The binder covers a patch of strands and loops on a bacterial TfoX N-terminal domain-containing protein, where aromatic and methionine side chains lie alongside lysines and arginines. It is a 63-residue minibinder with three helices. All structures here are modeled, and the effects on binding are estimates that no experiment has tested.

Target sequence: MTPKYKGPSEALAAYDAALMTVIGEEHKGAANPYSSLNGNMFSFLGKEGELALRLGKAEREDFIAAFDSHLAVSYDTVMKEYVAVPDEMLLNQPDETARWLQASYDYAKTLKPKPTKRAKPTK

Starting binder sequence: GEFDEEEMEKEINEIAEEIVDKMGIKDEKEREYFLSAAIIFIAADYDGDRDKVMKILEKLLKQ

Predicted starting complex, target first:
């Protein structure tokens, strides 16, 4: 059985609303909802509904300073390049959430696509 | 070329199950927890060094 997300449903709904605004799709994954572009994860929702956004260095530093935040922690592990989005922003500030999720997606666009292990058949 | 996100998700799940199986975790609730952790660590670009993911998970198991 694939693990399932058991965190606050309000947080998941807010995350999906922001994703629909930015990329026109809902989250992937079951246990930890996440989003990726060309194999590069750029955001995820922790098991307690905490949103983490992957940002480039300058924007990451700006976010942490502006919102008195920190690098995201998941399963007691610091998630490099990810900032912790305050719950107040996620739940009550959908426009700001979408703006920063857009910044996260834009950073992901700069990343090298991951190679796929499966080559397409050619004859 | 076109990137296949569905295939990547399947691969991540397969790698996560491989790691958790090597750890010998048999309790279903505990297995669910470690599968969830493995999936996010692999998706977060710890890809290419499964030993690092295994070490993180082993540290969690000791808690």
């Amino acid at each position: 059985m694939t693990p399932k997300y058991k965190g606050p449903s309000e947080a998941l709904a807010a995350y999906d609303a922001a994703l629909m605004t930015v990329i026109g799709e809902e989250h992937k994954g079951a246990a930890n909802p996440y989003s990726s572009l060309n194999g590069n994860m750029f955001s995820f929702l922790g098991k307690e509904g905490e949103l983490a956004l992957r940002l480039g260095k300058a924007e990451r530093e700006d976010f942490i300073a502006a919102f008195d935040s920190h690098l995201a922690v998941s399963y007691d592990t610091v998630m490099k390049e990810y900032v912790a989005v305050p719950d107040e922003m996620l739940l009550n500030q959908p426009d700001e959430t979408a703006r920063w999720l857009q910044a996260s997606y834009d950073y992901a666009k700069t990343l090298k696509p991951k190679p796929t292990k499966r080559a397409k058949p050619t004859k | 070329g076109e990137f296949d996100e569905e295939e990547m998700e399947k691969e991540i799940n397969e790698i996560a199950e491989e790691i958790v199986d090597k750890m010998g975790i048999k309790d279903e609730k505990e297995r669910e927890y470690f599968l969830s952790a493995a999936i996010i660590f692999i998706a977060a670009d710890y890809d290419g060094d499964r030993d690092k993911v295994m070490k993180i998970l082993e540290k969690l198991l000791k808690q």

At the start, the binder's second helix sets I40 and F41 against the target's Y75 and nearby hydrophobic residues, while its N-terminal loop and first helix reach the target's K28, N38 and G39. Each mutant is made from, and compared with, the best design so far, called the baseline. Substitutions are always in the binder.

Would M8->Y with S36->A tighten or loosen the predicted grip on the target? Tighten it. In the first helix, M8 touches the target's G39, and tyrosine keeps that contact while reaching K114, plausibly because a broad ring suits both exposed backbone and a lysine's hydrocarbon stem. In the second helix, S36 only grazes the target, whereas alanine, which favors helices, rests against the target's P3. Either could account for the gain, and both enter the baseline.

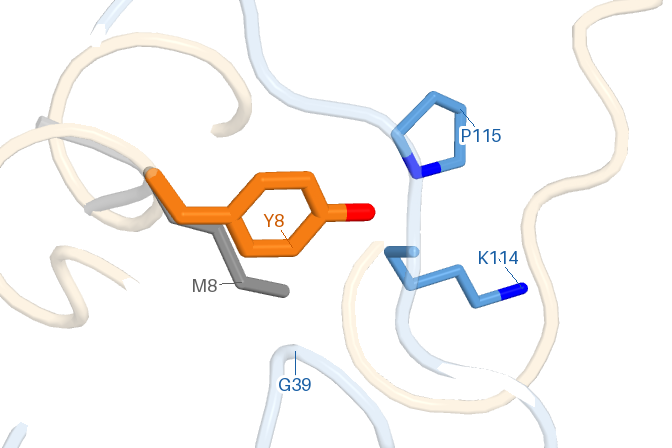
M8->Y beside G39, K114 and P115, with the old side chain gray, the new one orange and target residues blue. Only one of the repeated predictions is pictured each time, with dashes for its possible hydrogen bonds; the discussion ignores those that don't recur across predictions.

Does predicted binding survive F3->Y and I40->F intact? No, it weakens. In the N-terminal loop, Y3 adds a hydrogen bond to the backbone of the target's G39 but gives up F3's contact with K114. In the second helix, F40 trades the target's Y34 for S74 and M79. The binder's Y46 also loses a backbone hydrogen bond to the target's K114. The cost cannot be assigned to either substitution, and the baseline stays.

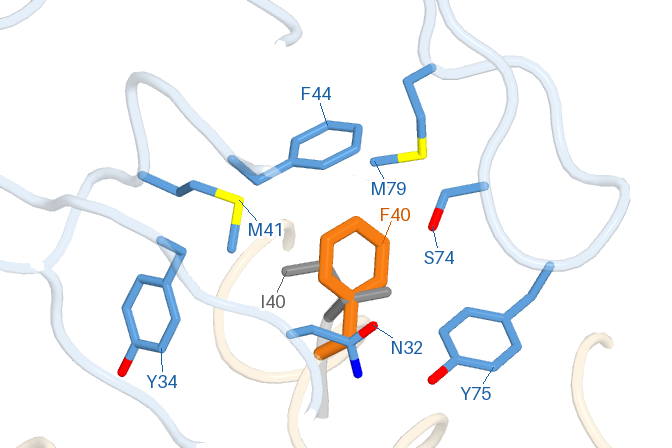
I40->F among the target's N32, Y34, M41, F44, S74, Y75 and M79.

Does A43->R with Y46->Q improve modeled binding, or is it a liability? It's a liability. R43, in the second helix, keeps alanine's contacts with the target's Y34 and M41 and adds a hydrogen bond to Y34. In the following loop, Q46 turns to the target's M79 and K80, abandoning the backbone bond to K114. The first helix also loses contacts, so the new hydrogen bonds may not repay what is lost. Neither substitution is kept.

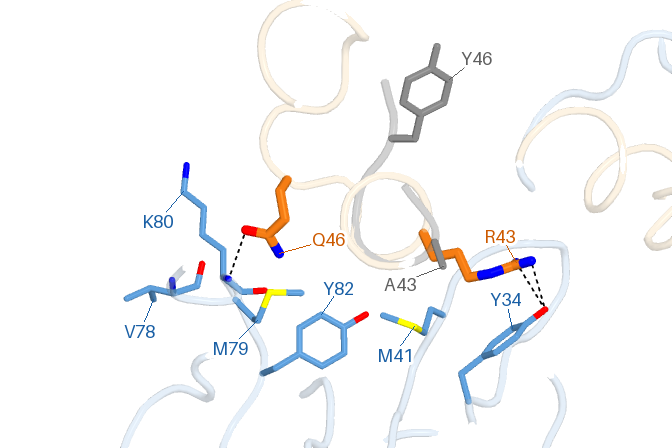
A43->R and Y46->Q near the target's Y34, M41, M79 and K80.

Suppose F3->Y and Y46->Q were introduced together. What would happen to binding? It would probably weaken, so the baseline stands. Again Y3 bonds to the backbone of the target's G39, and Q46 to that of K80. Both positions let go of the target's K114, which suggests that holding this lysine is worth more than those polar contacts.

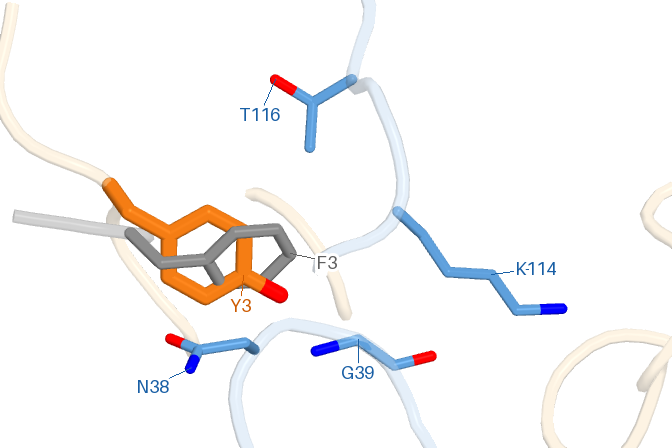
F3->Y beside the target's N38, G39, K114 and T116.

Would E9->L with F41->S tighten or loosen the predicted grip? Loosen it greatly, and the pair is dropped. In the baseline, the first helix's E9 touches the target's K28 and hydrogen-bonds to the G29 backbone, while F41 lies against the target's Y75, T77 and M79. The mutant cannot be placed reliably on the target, so its contacts are unknown. Leucine cannot make glutamate's hydrogen bond and serine cannot cover a ring's area, so either might be responsible.

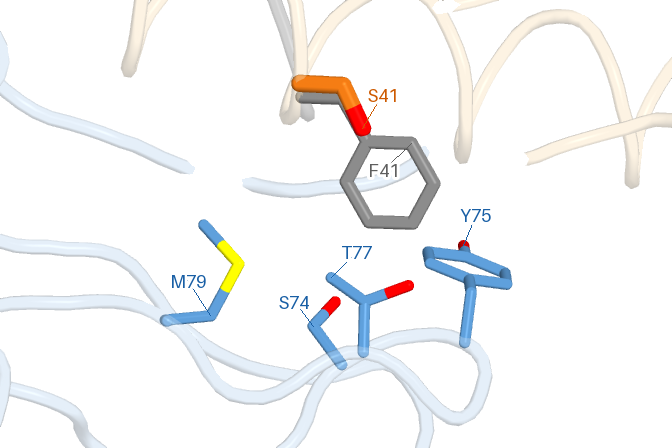
F41->S with the target's S74, Y75, T77 and M79.

Does predicted binding survive E2->P, F3->Y and I40->F intact? Yes, about intact, though with no gain to displace the baseline. P2, in the N-terminal loop, loses a backbone hydrogen bond to the target's K120, while Y3 and F40 make the same contacts as in their earlier pairing. That pair fared worse without proline, so P2 appears to compensate, perhaps by stiffening the loop.

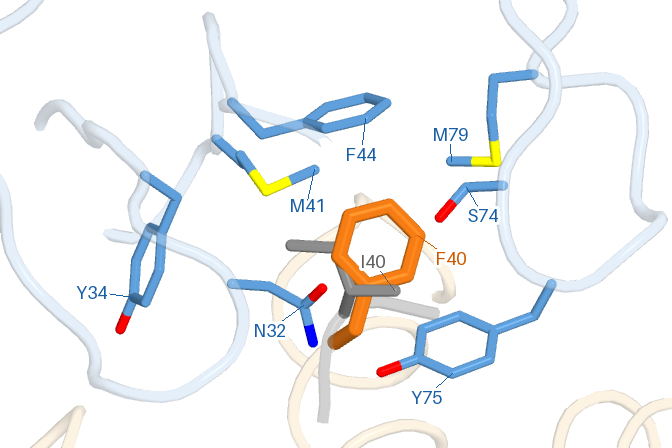
I40->F with the target's N32, Y34, M41, F44, S74, Y75 and M79.

Does the combination of F3->L, E11->D and E32->I improve modeled binding, or is it a liability? It's a severe liability and is discarded. L3 retains the target's N38 and T116 but loses G39 and K114, as though leucine cannot span what the ring does. D11, in the first helix, remains marginal to the interface, and I32, in the second, settles against the target's M1 and P3. The binder shifts, and its E7 loses a salt bridge to the target's R118.

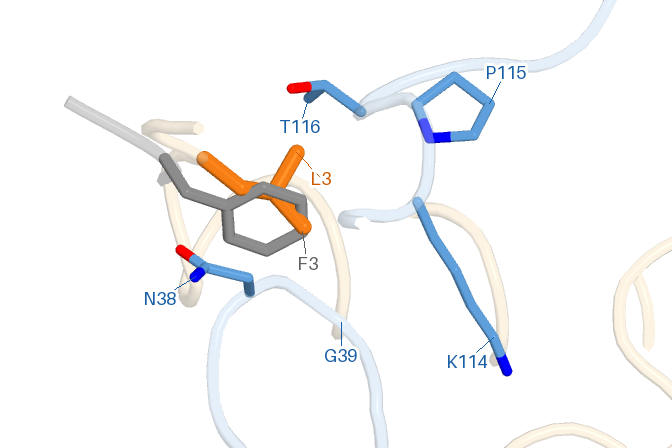
F3->L near the target's N38, G39, K114, P115 and T116.

Suppose the second helix received I40->F, I42->L and A43->R. What would happen to binding? It would likely improve, and all three join the baseline. F40 spreads across the target's N32, M41, F44, S74, Y75 and M79. It leaves Y34, which R43 and the binder's E9 now hydrogen-bond. Position 42 has no lasting contact before or after. Nearby, the binder's D45 gains salt bridges to the target's R54 and K114. F40 and R43 have each appeared in weaker mutants, so their value seems to depend on the accompanying substitutions.

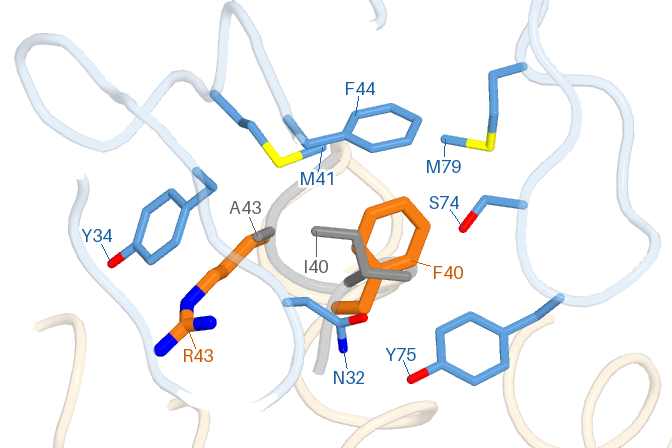
I40->F and A43->R with the target's Y34, M41, F44, Y75 and M79.

Would F3->H, E7->D and E32->R tighten or loosen the predicted grip? Loosen it sharply, leaving the baseline unchanged. The smaller, more polar H3 loses F3's hold on the target's N38, G39 and K114. In the first helix, the shortened D7 no longer reaches the target's T116 and K117. R32 leaves the target's M1 and only brushes P3. Extra positive charge may also be unwelcome on this lysine-rich target.

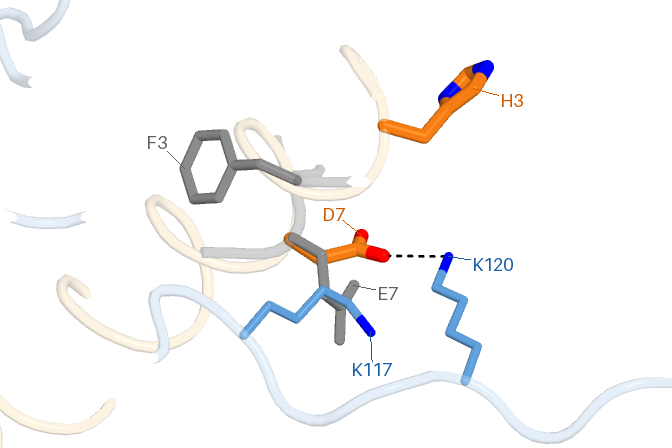
F3->H and E7->D near the target's K117 and K120, with the old binder laid onto the new pose.

Does predicted binding survive E11->F and F40->Y intact? No, it weakens greatly, and neither is kept. F11 lies along the target's T116, K117 and R118, but cannot make glutamate's hydrogen bonds to the backbone there or complement the positive charge. Y40 keeps phenylalanine's contacts and adds a hydrogen bond to the target's S74, although burying a hydroxyl can cost more than such a bond returns. Which effect dominates is unresolved.

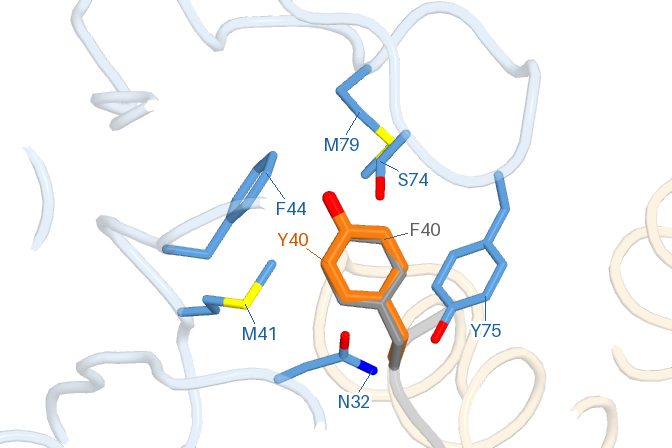
F40->Y among the target's N32, M41, F44, S74, Y75 and M79.

Does D45->W with D47->E improve modeled binding, or is it a liability? It's a major liability, so both aspartates stay. From the loop after the second helix, D45 forms salt bridges with the target's R54 and K114, and D47 with K114. Neither replacement holds a contact. Tryptophan removes a charge, while glutamate keeps one but extends it, so placement may matter as well as charge.

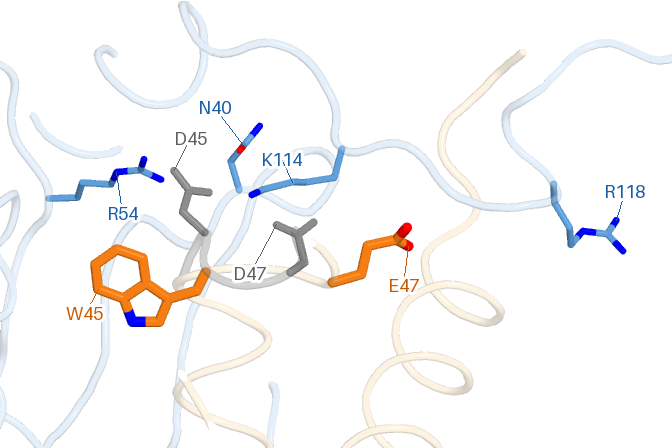
D45->W and D47->E near the target's N40, R54, K114 and R118.

Suppose Y8->E and R50->E were introduced. What would happen to binding? It would probably weaken, and the baseline holds. E8 loses tyrosine's packing against the target's G39 and K114 and finds no salt bridge in return. Position 50, in the third helix, has no stable contact with either charge. The lost ring is the likelier cause, and simply adding acids near a basic surface does not appear to be enough.

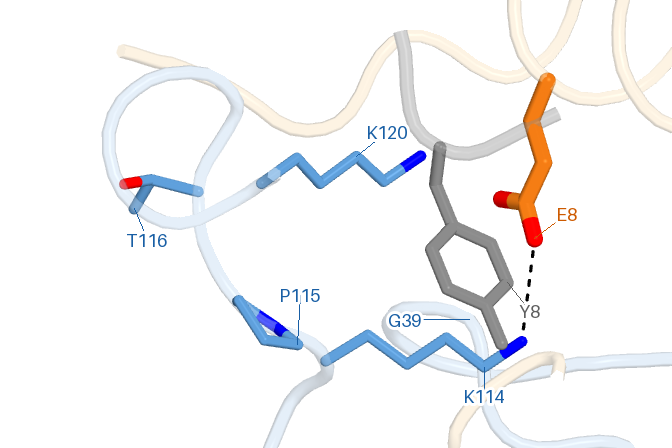
Y8->E near the target's G39, K114, P115, T116 and K120.

Would E2->P with E58->K tighten or loosen the predicted grip? Tighten it, and both are carried into the baseline. Neither position 2 nor position 58, in the third helix, holds the target before or after, so direct contacts do not explain the gain. The binder's F3 does pick up the target's T116. That fits the idea that proline steadies the loop, though K58 may contribute too.

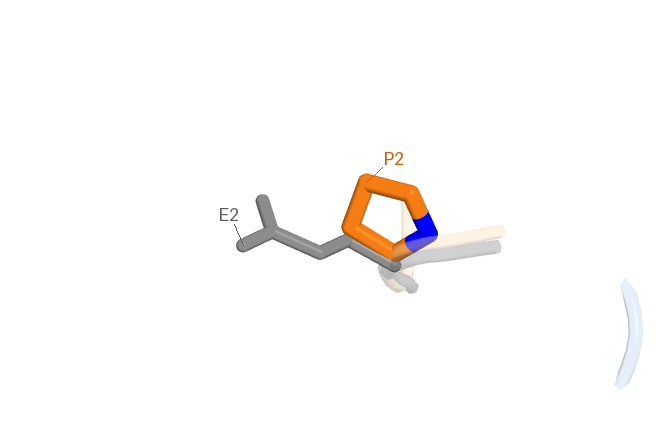
E2->P, with no target residue close enough to be drawn.

Does predicted binding survive F40->L and F41->S intact? No, it weakens severely, and both rings stay. L40 keeps most of phenylalanine's partners but loses the target's S74, while S41 loses Y75, T77 and M79 altogether. The binder shifts, breaking the links from its R43 and D45 to the target's Y34 and R54. Both mutants containing S41 fare very poorly, which implicates it without isolating it.

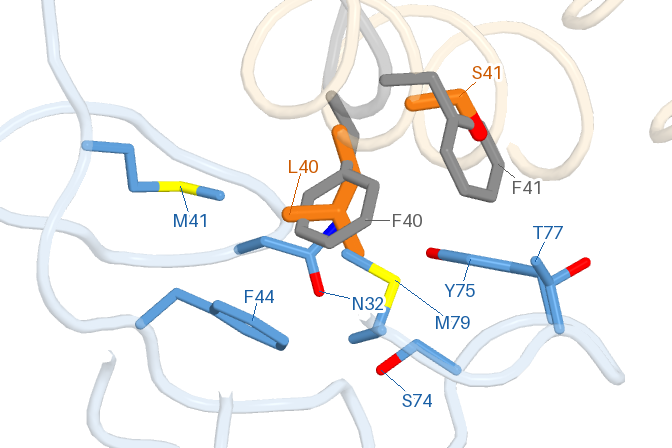
F40->L and F41->S with the target's M41, F44, S74, Y75, T77 and M79.

Does the set Y33->F, F40->N and L61->R improve modeled binding, or is it a liability? It's a liability and is set aside. F33, in the second helix, touches the target's Y75 as tyrosine does, and position 61, in the third, stays out of contact. N40 hydrogen-bonds to the target's S74 and keeps Y75, but leaves N32, M41, F44 and M79. A small amide is probably a poor substitute for a ring on this largely hydrophobic patch.

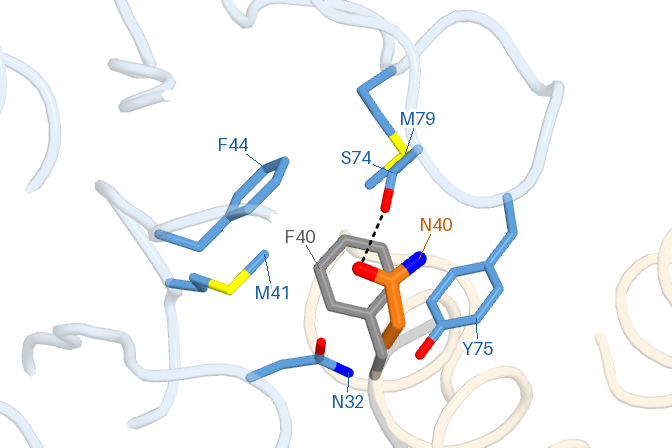
F40->N among the target's N32, M41, F44, S74, Y75 and M79.

Suppose F3->L, F40->A and Y46->N were introduced. What would happen to binding? It would probably weaken a great deal, so none is adopted. L3 loses its hold on the target, and A40 reaches only the target's Y75. Y46 merely skims the target's T77, so N46 has little contact to lose. The binder's Y8 and R43 also lose interactions, suggesting that the rings at 3 and 40 help seat their neighbors.

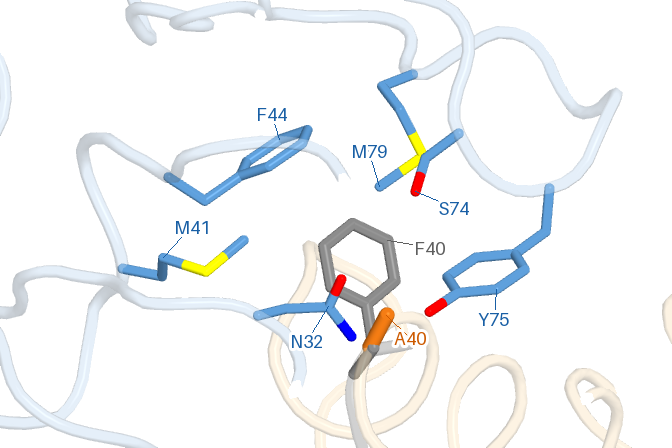
F40->A with the target's N32, M41, F44, S74, Y75 and M79.

The best design overall carries E2->P, M8->Y, S36->A, I40->F, I42->L, A43->R and E58->K. Its modeled interface is confident, and it is predicted to bind far better than the starting design.

Final binder sequence: GPFDEEEYEKEINEIAEEIVDKMGIKDEKEREYFLAAAIFFLRADYDGDRDKVMKILKKLLKQ

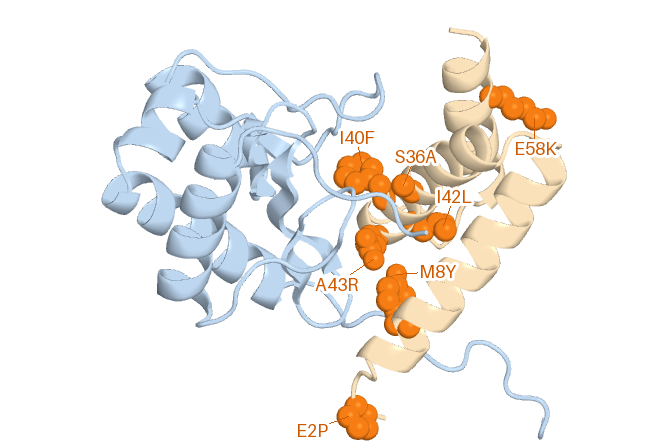
The whole final complex, with the target pale blue, the binder pale orange and side chains that differ from the start as orange spheres.

The predictions favor a binder with phenylalanines at 40 and 41, covering the target's M41, F44, Y75 and M79, while binder residues Y33, A37 and L60 further surround Y75. They also favor a second aromatic pair, F3 and Y8, against the target's G39 and K114, perhaps helped by proline at binder position 2.

Around these rings, the models favor well-placed polar groups: the binder's D45 and D47 facing the target's R54, K114 and R118, its E7 and E11 along the target's T116 to R118, and its E9 and R43 hydrogen-bonding to the target's Y34. Every substitution was tried in company, so these preferences are inferences. The predictions argue against shrinking the interface rings, trading their packing for an extra hydrogen bond, or changing the charge or reach of acids that already meet the target.